# A minibinder on the strand edge of a DUF211 protein

The surface covered by this binder was made of a β-strand edge, the helix beside it and the nearby loops. Such an edge offers backbone groups for hydrogen bonding, while the neighboring helix presents side chains to pack against. The target was a DUF211 domain-containing protein from unclassified Candidatus Bathyarchaeota, and the sequence shown may be one domain of it.

Target sequence: MTEEYEEGEAVITRVVIDVMKPRELPLIDLASALCLVDGVDEVHIIVSEVDVKTETMKITVAGNSIDCDELYKTLEDYGCALRSTDEVVAVRK

Starting binder, 83 residues: SNPVEDDIVRYYVRRGGPEFEPLAERYAAELFAIANEVAIVASPGPDGGALIRIEYTVSPEDAERARRLSDDFAAEARRRAAQ

Folding the sequences together gives this model.
């Protein structure tokens, strides 16, 4: 019983974020990197605004036990800026 | 099942084919020039890479141009896959 209490913890299954990407970063490269994060099943990216230097995007990440630290680190490593987190879904495992 | 759905086109680009990456980038760039909304959808593939879908909507007056772009991309992708 006591060694099994970790099974009742919440896991993240969906994250919706608003992100700024450098204009020169290929969108396909970013999408590929994000969907390979541990726990991610699918990434859906919509470009909402294009500026001279940046693109603003809505990114929906769906999965099972998403590694959110790795997700945010991947965005940072690619030079992206997180503008807001619009949705997070947590479920008991 | 209605005219709006004719404006939604999906295609797949498998990761790991070097000749496909430049083709997919060119197609995406041309599509962004005419589409009202473009969505990139990525998921893990069976070979450890990513599977990419591009979904888009266009105004009715651009639908034929968008269809030709999609057909041209698909034809070129098939030619490269057959080599």
């Amino acid at each position: 019983m006591t060694e099994e209490y970790e099974e009742g913890e919440a896991v993240i299954t969906r994250v919706v974020i608003d992100v700024m990407k450098p204009r020169e970063l290929p969108l396909i490269d970013l999408a590929s990197a994000l969907c390979l994060v541990d726990g991610v099943d699918e990434v859906h990216i919509i470009v909402s605004e294009v500026d001279v230097k940046t693109e603003t995007m809505k990114i929906t990440v769906a999965g099972n036990s998403i590694d959110c630290d790795e997700l945010y680190k991947t965005l940072e490593d690619y030079g992206c800026a997180l503008r807001s987190t619009d949705e997070v879904v947590a479920v008991r495992k | 099942s209605n005219p709006v759905e004719d404006d939604i086109v999906r295609y797949y680009v498998r990761r790991g084919g070097p000749e496909f990456e430049p083709l997919a980038e060119r197609y995406a760039a041309e599509l962004f020039a005419i589409a009202n909304e473009v969505a990139i959808v990525a998921s893990p593939g069976p070979d450890g890479g990513a599977l990419i879908r591009i979904e888009y909507t266009v105004s009715p007056e651009d639908a034929e141009r968008a269809r030709r772009l999609s057909d041209d991309f698909a034809a070129e992708a098939r030619r490269r896959a057959a080599q």

Every structure here was computed, and every statement about binding came from a prediction about the interface, with nothing measured.

In the starting model, the binder's second strand ran along the target's edge strand, with backbone hydrogen bonds from binder Ile40 to target Ile45 and from binder Ala42 to target Val43. The binder's first helix and third strand supplied further side-chain contacts. A script chose the mutations, all in the binder, and each candidate was built from and compared with the best design so far.

## The rim of the target helix

The first candidate, P44R, ranked about level with the starting design. Binder Pro44, on the second strand, had rested against target Cys35 and Asp41. Arginine instead touched target Leu36 and hydrogen-bonded to the backbone of Leu36, Val37 and Val40, while binder Ser43 gained contact with target Glu42. Arginine suits exposed backbone carbonyls, but the new contacts apparently only made up for the old ones. Proline stayed.

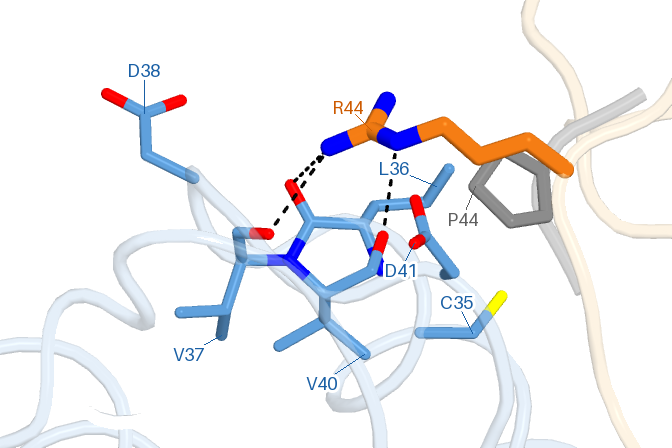
P44R near target Cys35, Leu36, Val40 and Asp41, with the old side chain gray, the new one orange and target residues blue. In every panel, a dashed line is a polar contact in that particular model; the text follows the consensus of the predictions, so the two can differ.

With A24R, predicted binding was weaker. Binder Ala24, in the first helix, lay against target Ile28, and arginine kept that contact without finding a polar partner. A long, charged side chain may have been a poor exchange for a methyl group beside a hydrophobic residue.

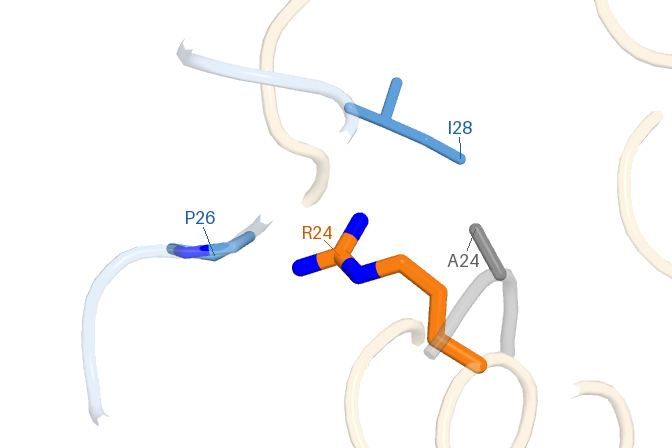
A24R beside target Pro26 and Ile28, with the old binder superimposed on the new pose.

A50L ranked far lower. Binder Ala50, on the third strand, had sat against Ser32 of the target helix. With leucine there, the binder could no longer be placed reliably, which suggested too little room for a bulky, branched group.

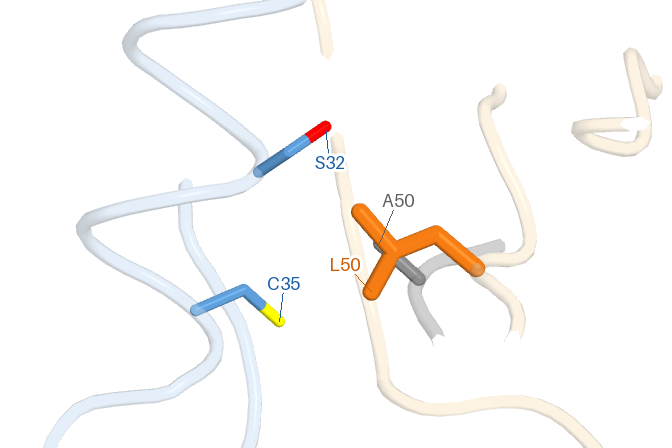
A50L with target Ser32 and Cys35.

## The Ile46 and Val47 end of the target strand

E37F left predicted binding essentially unchanged. Binder Glu37, on the second strand, had only grazed target Ile46, whereas phenylalanine settled against it. The hydrophobic pairing was chemically reasonable but brought no evident benefit, and glutamate was retained.

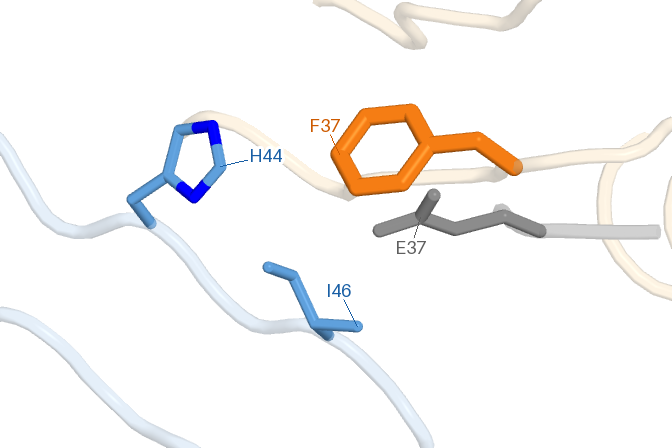
E37F next to target His44 and Ile46.

The candidate carrying F32L+A33E ranked far higher and became the best design so far. Both positions lay in the binder's first helix. Leu32 met target Val47, as phenylalanine had, and position 33 had no consistent target contact before or after. Elsewhere, binder Val38 gained a backbone hydrogen bond with target Val47, while the salt bridge from binder Arg53 to target Glu42 disappeared.

One reading was that the smaller leucine let the strands close together and extend their pairing. Because the mutations arrived together, however, neither could be credited alone. Both were carried forward.

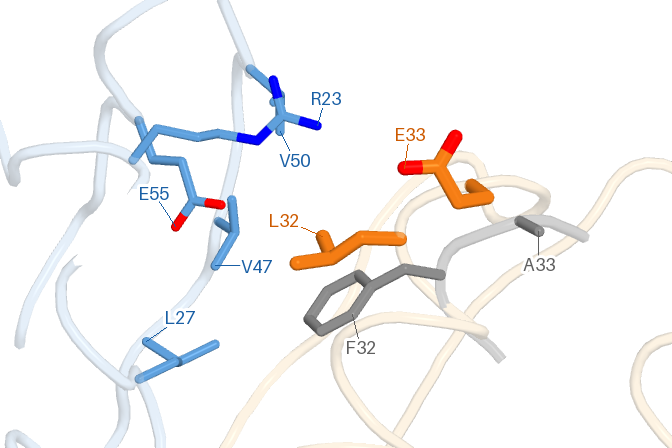
F32L+A33E with target Arg23, Leu27, Val47, Val50 and Glu55.

## The paired strands and the helix face

A42H was computed to be strongly unfavorable. Binder Ala42 had joined the backbone of target Val43 while its methyl group nestled against target Ala31 and Cys35. The histidine variant yielded no dependable pose. Strand pairing fixes the direction of a side chain, so the ring probably had no way to avoid the target helix.

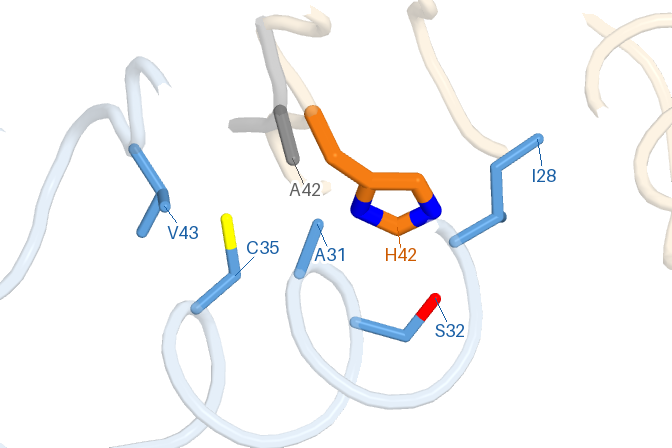
A42H among target Ile28, Ala31, Ser32, Cys35 and Val43.

For A50S, the ranking hardly moved. Serine preserved the binder's contact with target Ser32 and added a hydrogen bond to it. Unlike leucine, this small residue seemed to fit, although a new hydrogen bond may only repay the cost of taking polar groups out of water. Alanine was kept.

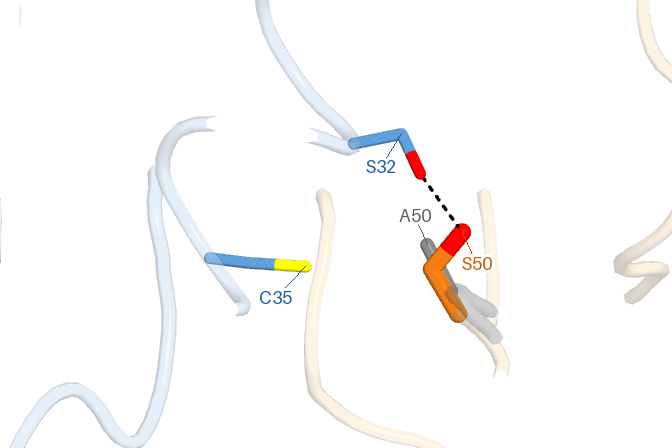
A50S with target Ser32 and Cys35.

Predicted binding was much weaker with A24P+P44F. The contacts of binder Ala24 with target Ile28, and of binder Pro44 with target Cys35 and Asp41, could not be followed because the pose became uncertain. Proline can distort a helix, and a rigid phenyl ring might not fit where flexible arginine had. This candidate could not separate those possibilities.

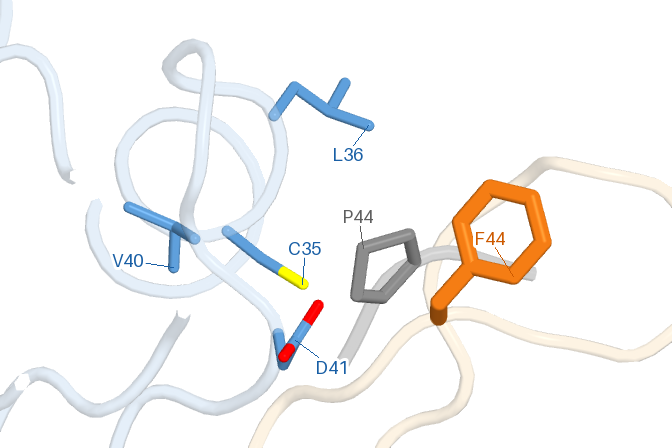
P44F near target Cys35, Leu36, Val40 and Asp41.

E21T+I40E also ranked much worse. Binder Glu21, in the first helix, had been close to the similarly charged target Asp29. Binder Ile40 had leaned on target Leu27 and Ile28 while pairing with the Ile45 backbone. No trustworthy complex emerged for the variant. Putting a carboxylate into that hydrophobic patch was a plausible cause, outweighing any relief of repulsion at position 21, but neither mutation was tested alone.

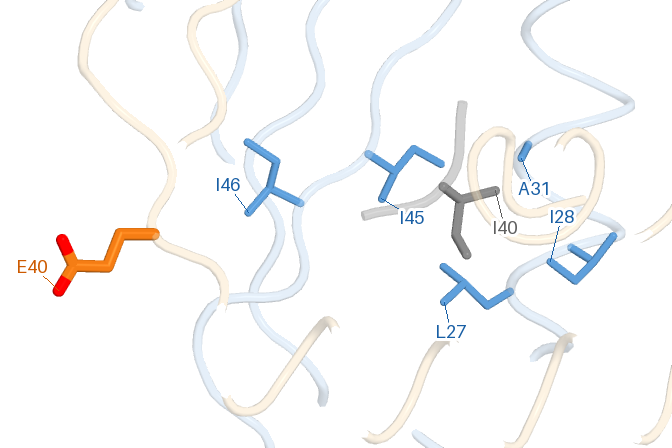
I40E near target Leu27, Ile28, Ala31, Ile45 and Ile46, with the variant superimposed on the earlier design's pose.

I54L produced a large drop in rank. Binder Ile54, on the third strand, had only brushed target Ile28, and leucine made no lasting target contact. Farther away, binder Leu32 and Val38 both lost their interactions with target Val47, and the salt bridge from binder Arg53 to target Glu42 returned.

The faint local contact hardly explained so large a loss. Isoleucine's β-branched shape favors strands and may have supported the binder's own packing, holding other residues in position.

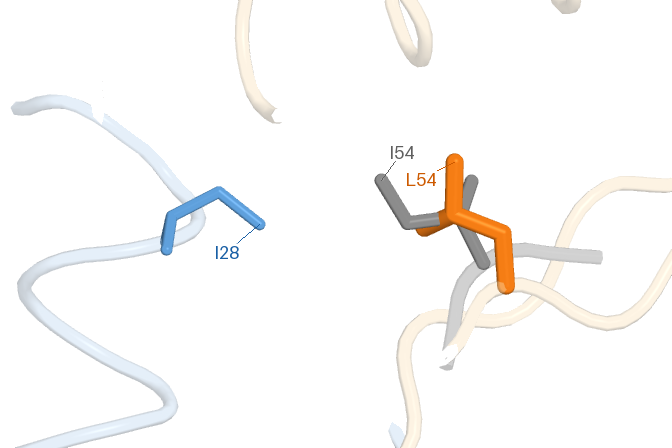
I54L and target Ile28.

The pair E21D+A42V was computed to be highly unfavorable. Aspartate kept the negative charge at binder position 21, which had been near target Asp29, while valine enlarged the side chain that had faced target Ala31 and Cys35. The binding arrangement could not be modelled with confidence. Crowding at position 42 would agree with the histidine result, though a contribution from Asp21 could not be excluded.

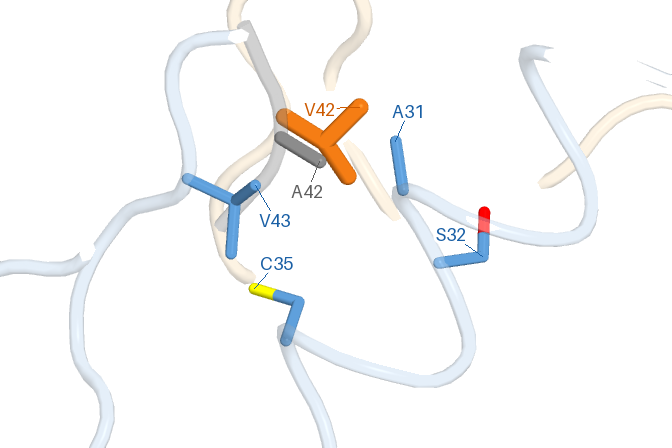
A42V with target Ala31, Ser32, Cys35 and Val43.

## Around target Leu27, Ile28 and Ser32

On its own, A24P ranked lower. Proline still touched target Ile28, but neighboring binder Glu25 lost its packing against target Leu27, perhaps because the helix shifted. Both replacements for Ala24 had thus kept the Ile28 contact and still fared worse, pointing to a preference for a small, helix-friendly residue. The loss was milder than with A24P+P44F, implying that Phe44 had added to that decline.

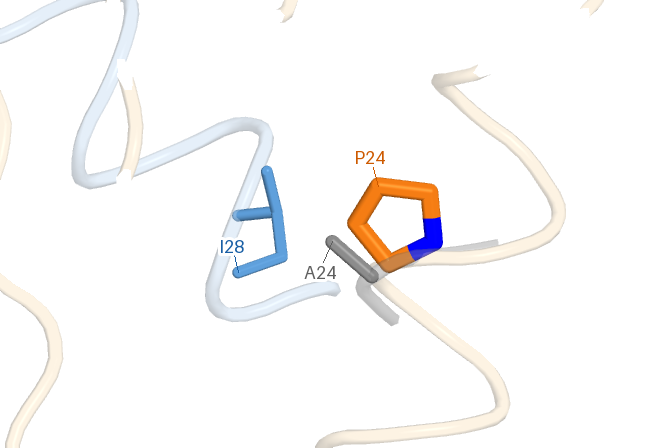
A24P against target Ile28.

A50R weakened predicted binding. Arginine kept the binder's contact with target Ser32 and reached Cys35 as well, so touching more of the target was no guarantee of improvement. Its flexibility may have let it escape some of the crowding inferred for leucine, but only alanine and serine seemed comfortable here.

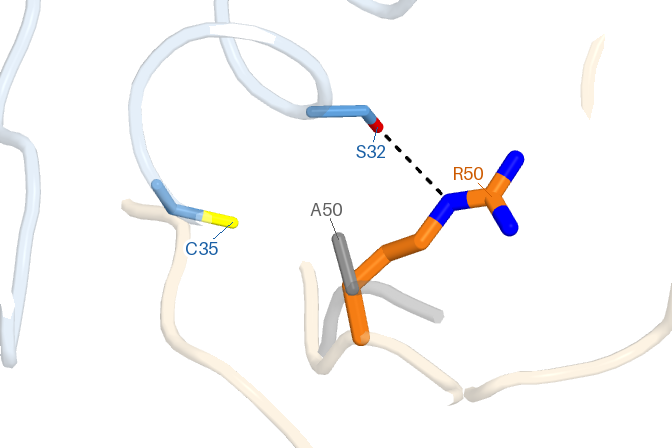
A50R beside target Ser32 and Cys35.

## The loop leading into the target helix

The E25Y candidate ranked far below the best design so far. Binder Glu25, in the first helix, had lain along target Pro26, Leu27 and Ile28 and hydrogen-bonded to the backbone of Leu27 and Ile28. Backbone NH groups at the start of a helix lack their usual partners, and a carboxylate is well suited to cap them. Tyrosine, which gave no well-defined pose, presumably could not reproduce that cap.

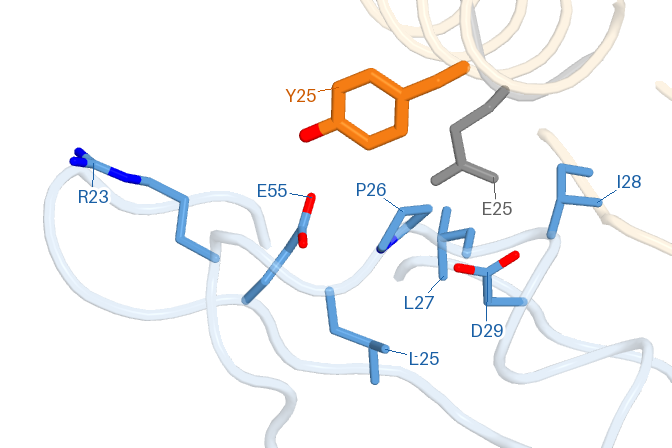
E25Y with target Arg23, Leu25, Pro26, Leu27, Ile28, Asp29 and Glu55.

A29R strengthened predicted binding and was carried forward in the new best design so far. Binder Ala29, a turn along the helix from Glu25, had made no regular contact with the target. Arginine reached target Leu27 and formed a salt bridge with target Glu55, a good use of its aliphatic stem and charged tip. These gains apparently outweighed its proximity to the positive target residues Lys21 and Arg23, and the loss of contact between binder Ile40 and target Leu27.

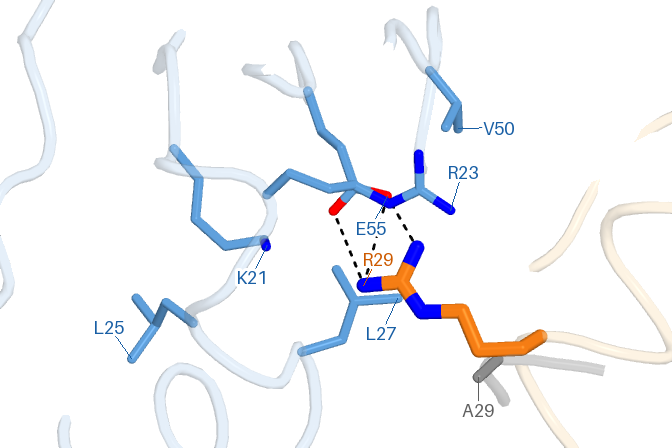
A29R with target Lys21, Arg23, Leu25, Leu27, Val50 and Glu55.

## The binder helix across the target surface

L32W was computed to be unfavorable. Tryptophan at this binder position touched target Val47 just as leucine had, so the contacts did not explain the decline. The result was consistent with a preference for a moderate aliphatic side chain over a large aromatic one, and leucine remained.

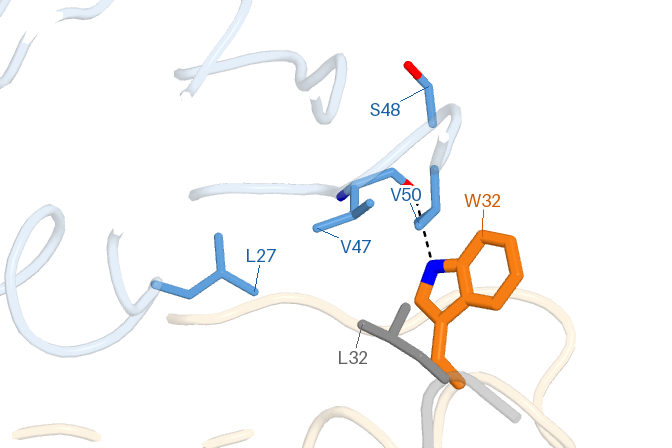
L32W near target Leu27, Val47, Ser48 and Val50.

With E25I+E37M, the design ranked much lower. Met37 kept the contact with target Ile46 that binder Glu37 made in the best design so far, but Ile25 lost both the packing and the hydrogen bonds at the start of the target helix. Binder Ala24 left target Ile28, and binder Glu21 and Arg29 moved away from target Asp29 and Lys21, respectively. Meanwhile, binder Pro3 met target Arg23, Val50 and Glu55, suggesting a shifted pose.

Loss of the cap was the likelier cause, since tyrosine had also fared badly at position 25 and phenylalanine had been tolerated at 37. The pair did not isolate it, however.

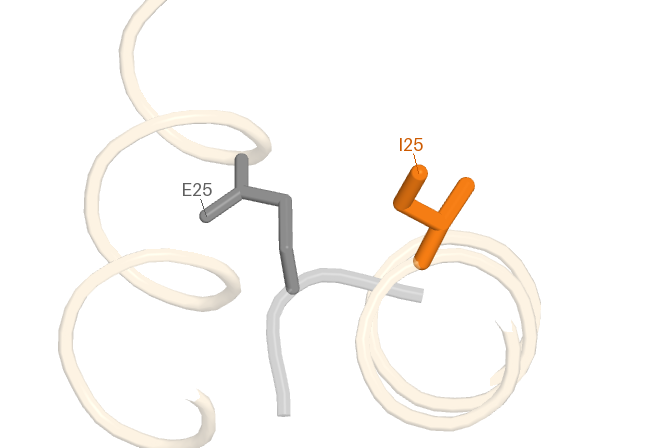
E25I, with the old binder superimposed on the new pose and no target residue near enough to be drawn.

## The resulting complex

The best design overall carried A29R+F32L+A33E. It ranked far higher than the starting binder, and its interface was predicted with confidence.

Final binder sequence: SNPVEDDIVRYYVRRGGPEFEPLAERYARELLEIANEVAIVASPGPDGGALIRIEYTVSPEDAERARRLSDDFAAEARRRAAQ

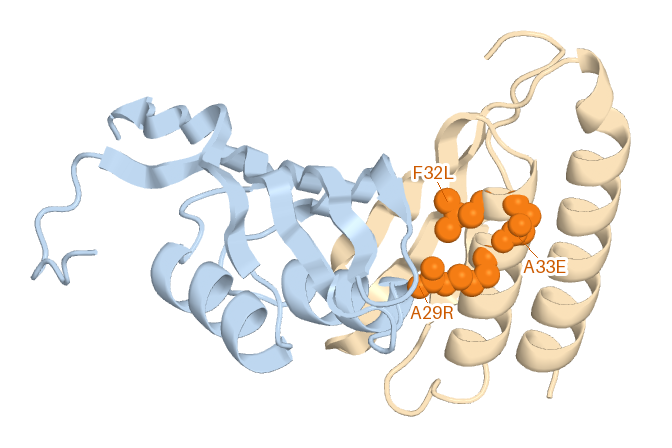
The whole final complex, with the target pale blue, the binder pale orange and side chains that differ from the start shown as orange spheres.

## What the target asks of a binder

The predictions favored a binder strand paired along the target's edge, with binder Val38, Ile40 and Ala42 hydrogen-bonded to the backbone of target Val47, Ile45 and Val43. Facing the target helix, they favored small side chains: alanine at binder positions 24 and 42, and alanine or serine at 50. Binder Ile40 and Ile52 gave hydrophobic cover to target Ile28, with Ile54 apparently supporting the arrangement from behind.

On the binder helix, the preferred residues were Glu25 to cap the target helix, Arg29 to reach target Leu27 and Glu55, and Leu32 against target Val47. Glu33 accompanied Leu32, with no separately established role. Binder positions 37 and 44 each tolerated a very different residue, phenylalanine and arginine respectively, without a gain.

The models argued against bulk at binder positions 24, 42 and 50, tryptophan at 32, proline at 24, leucine at 54 and loss of the Glu25 carboxylate. Less directly, they also argued against a charge at 40 and phenylalanine at 44.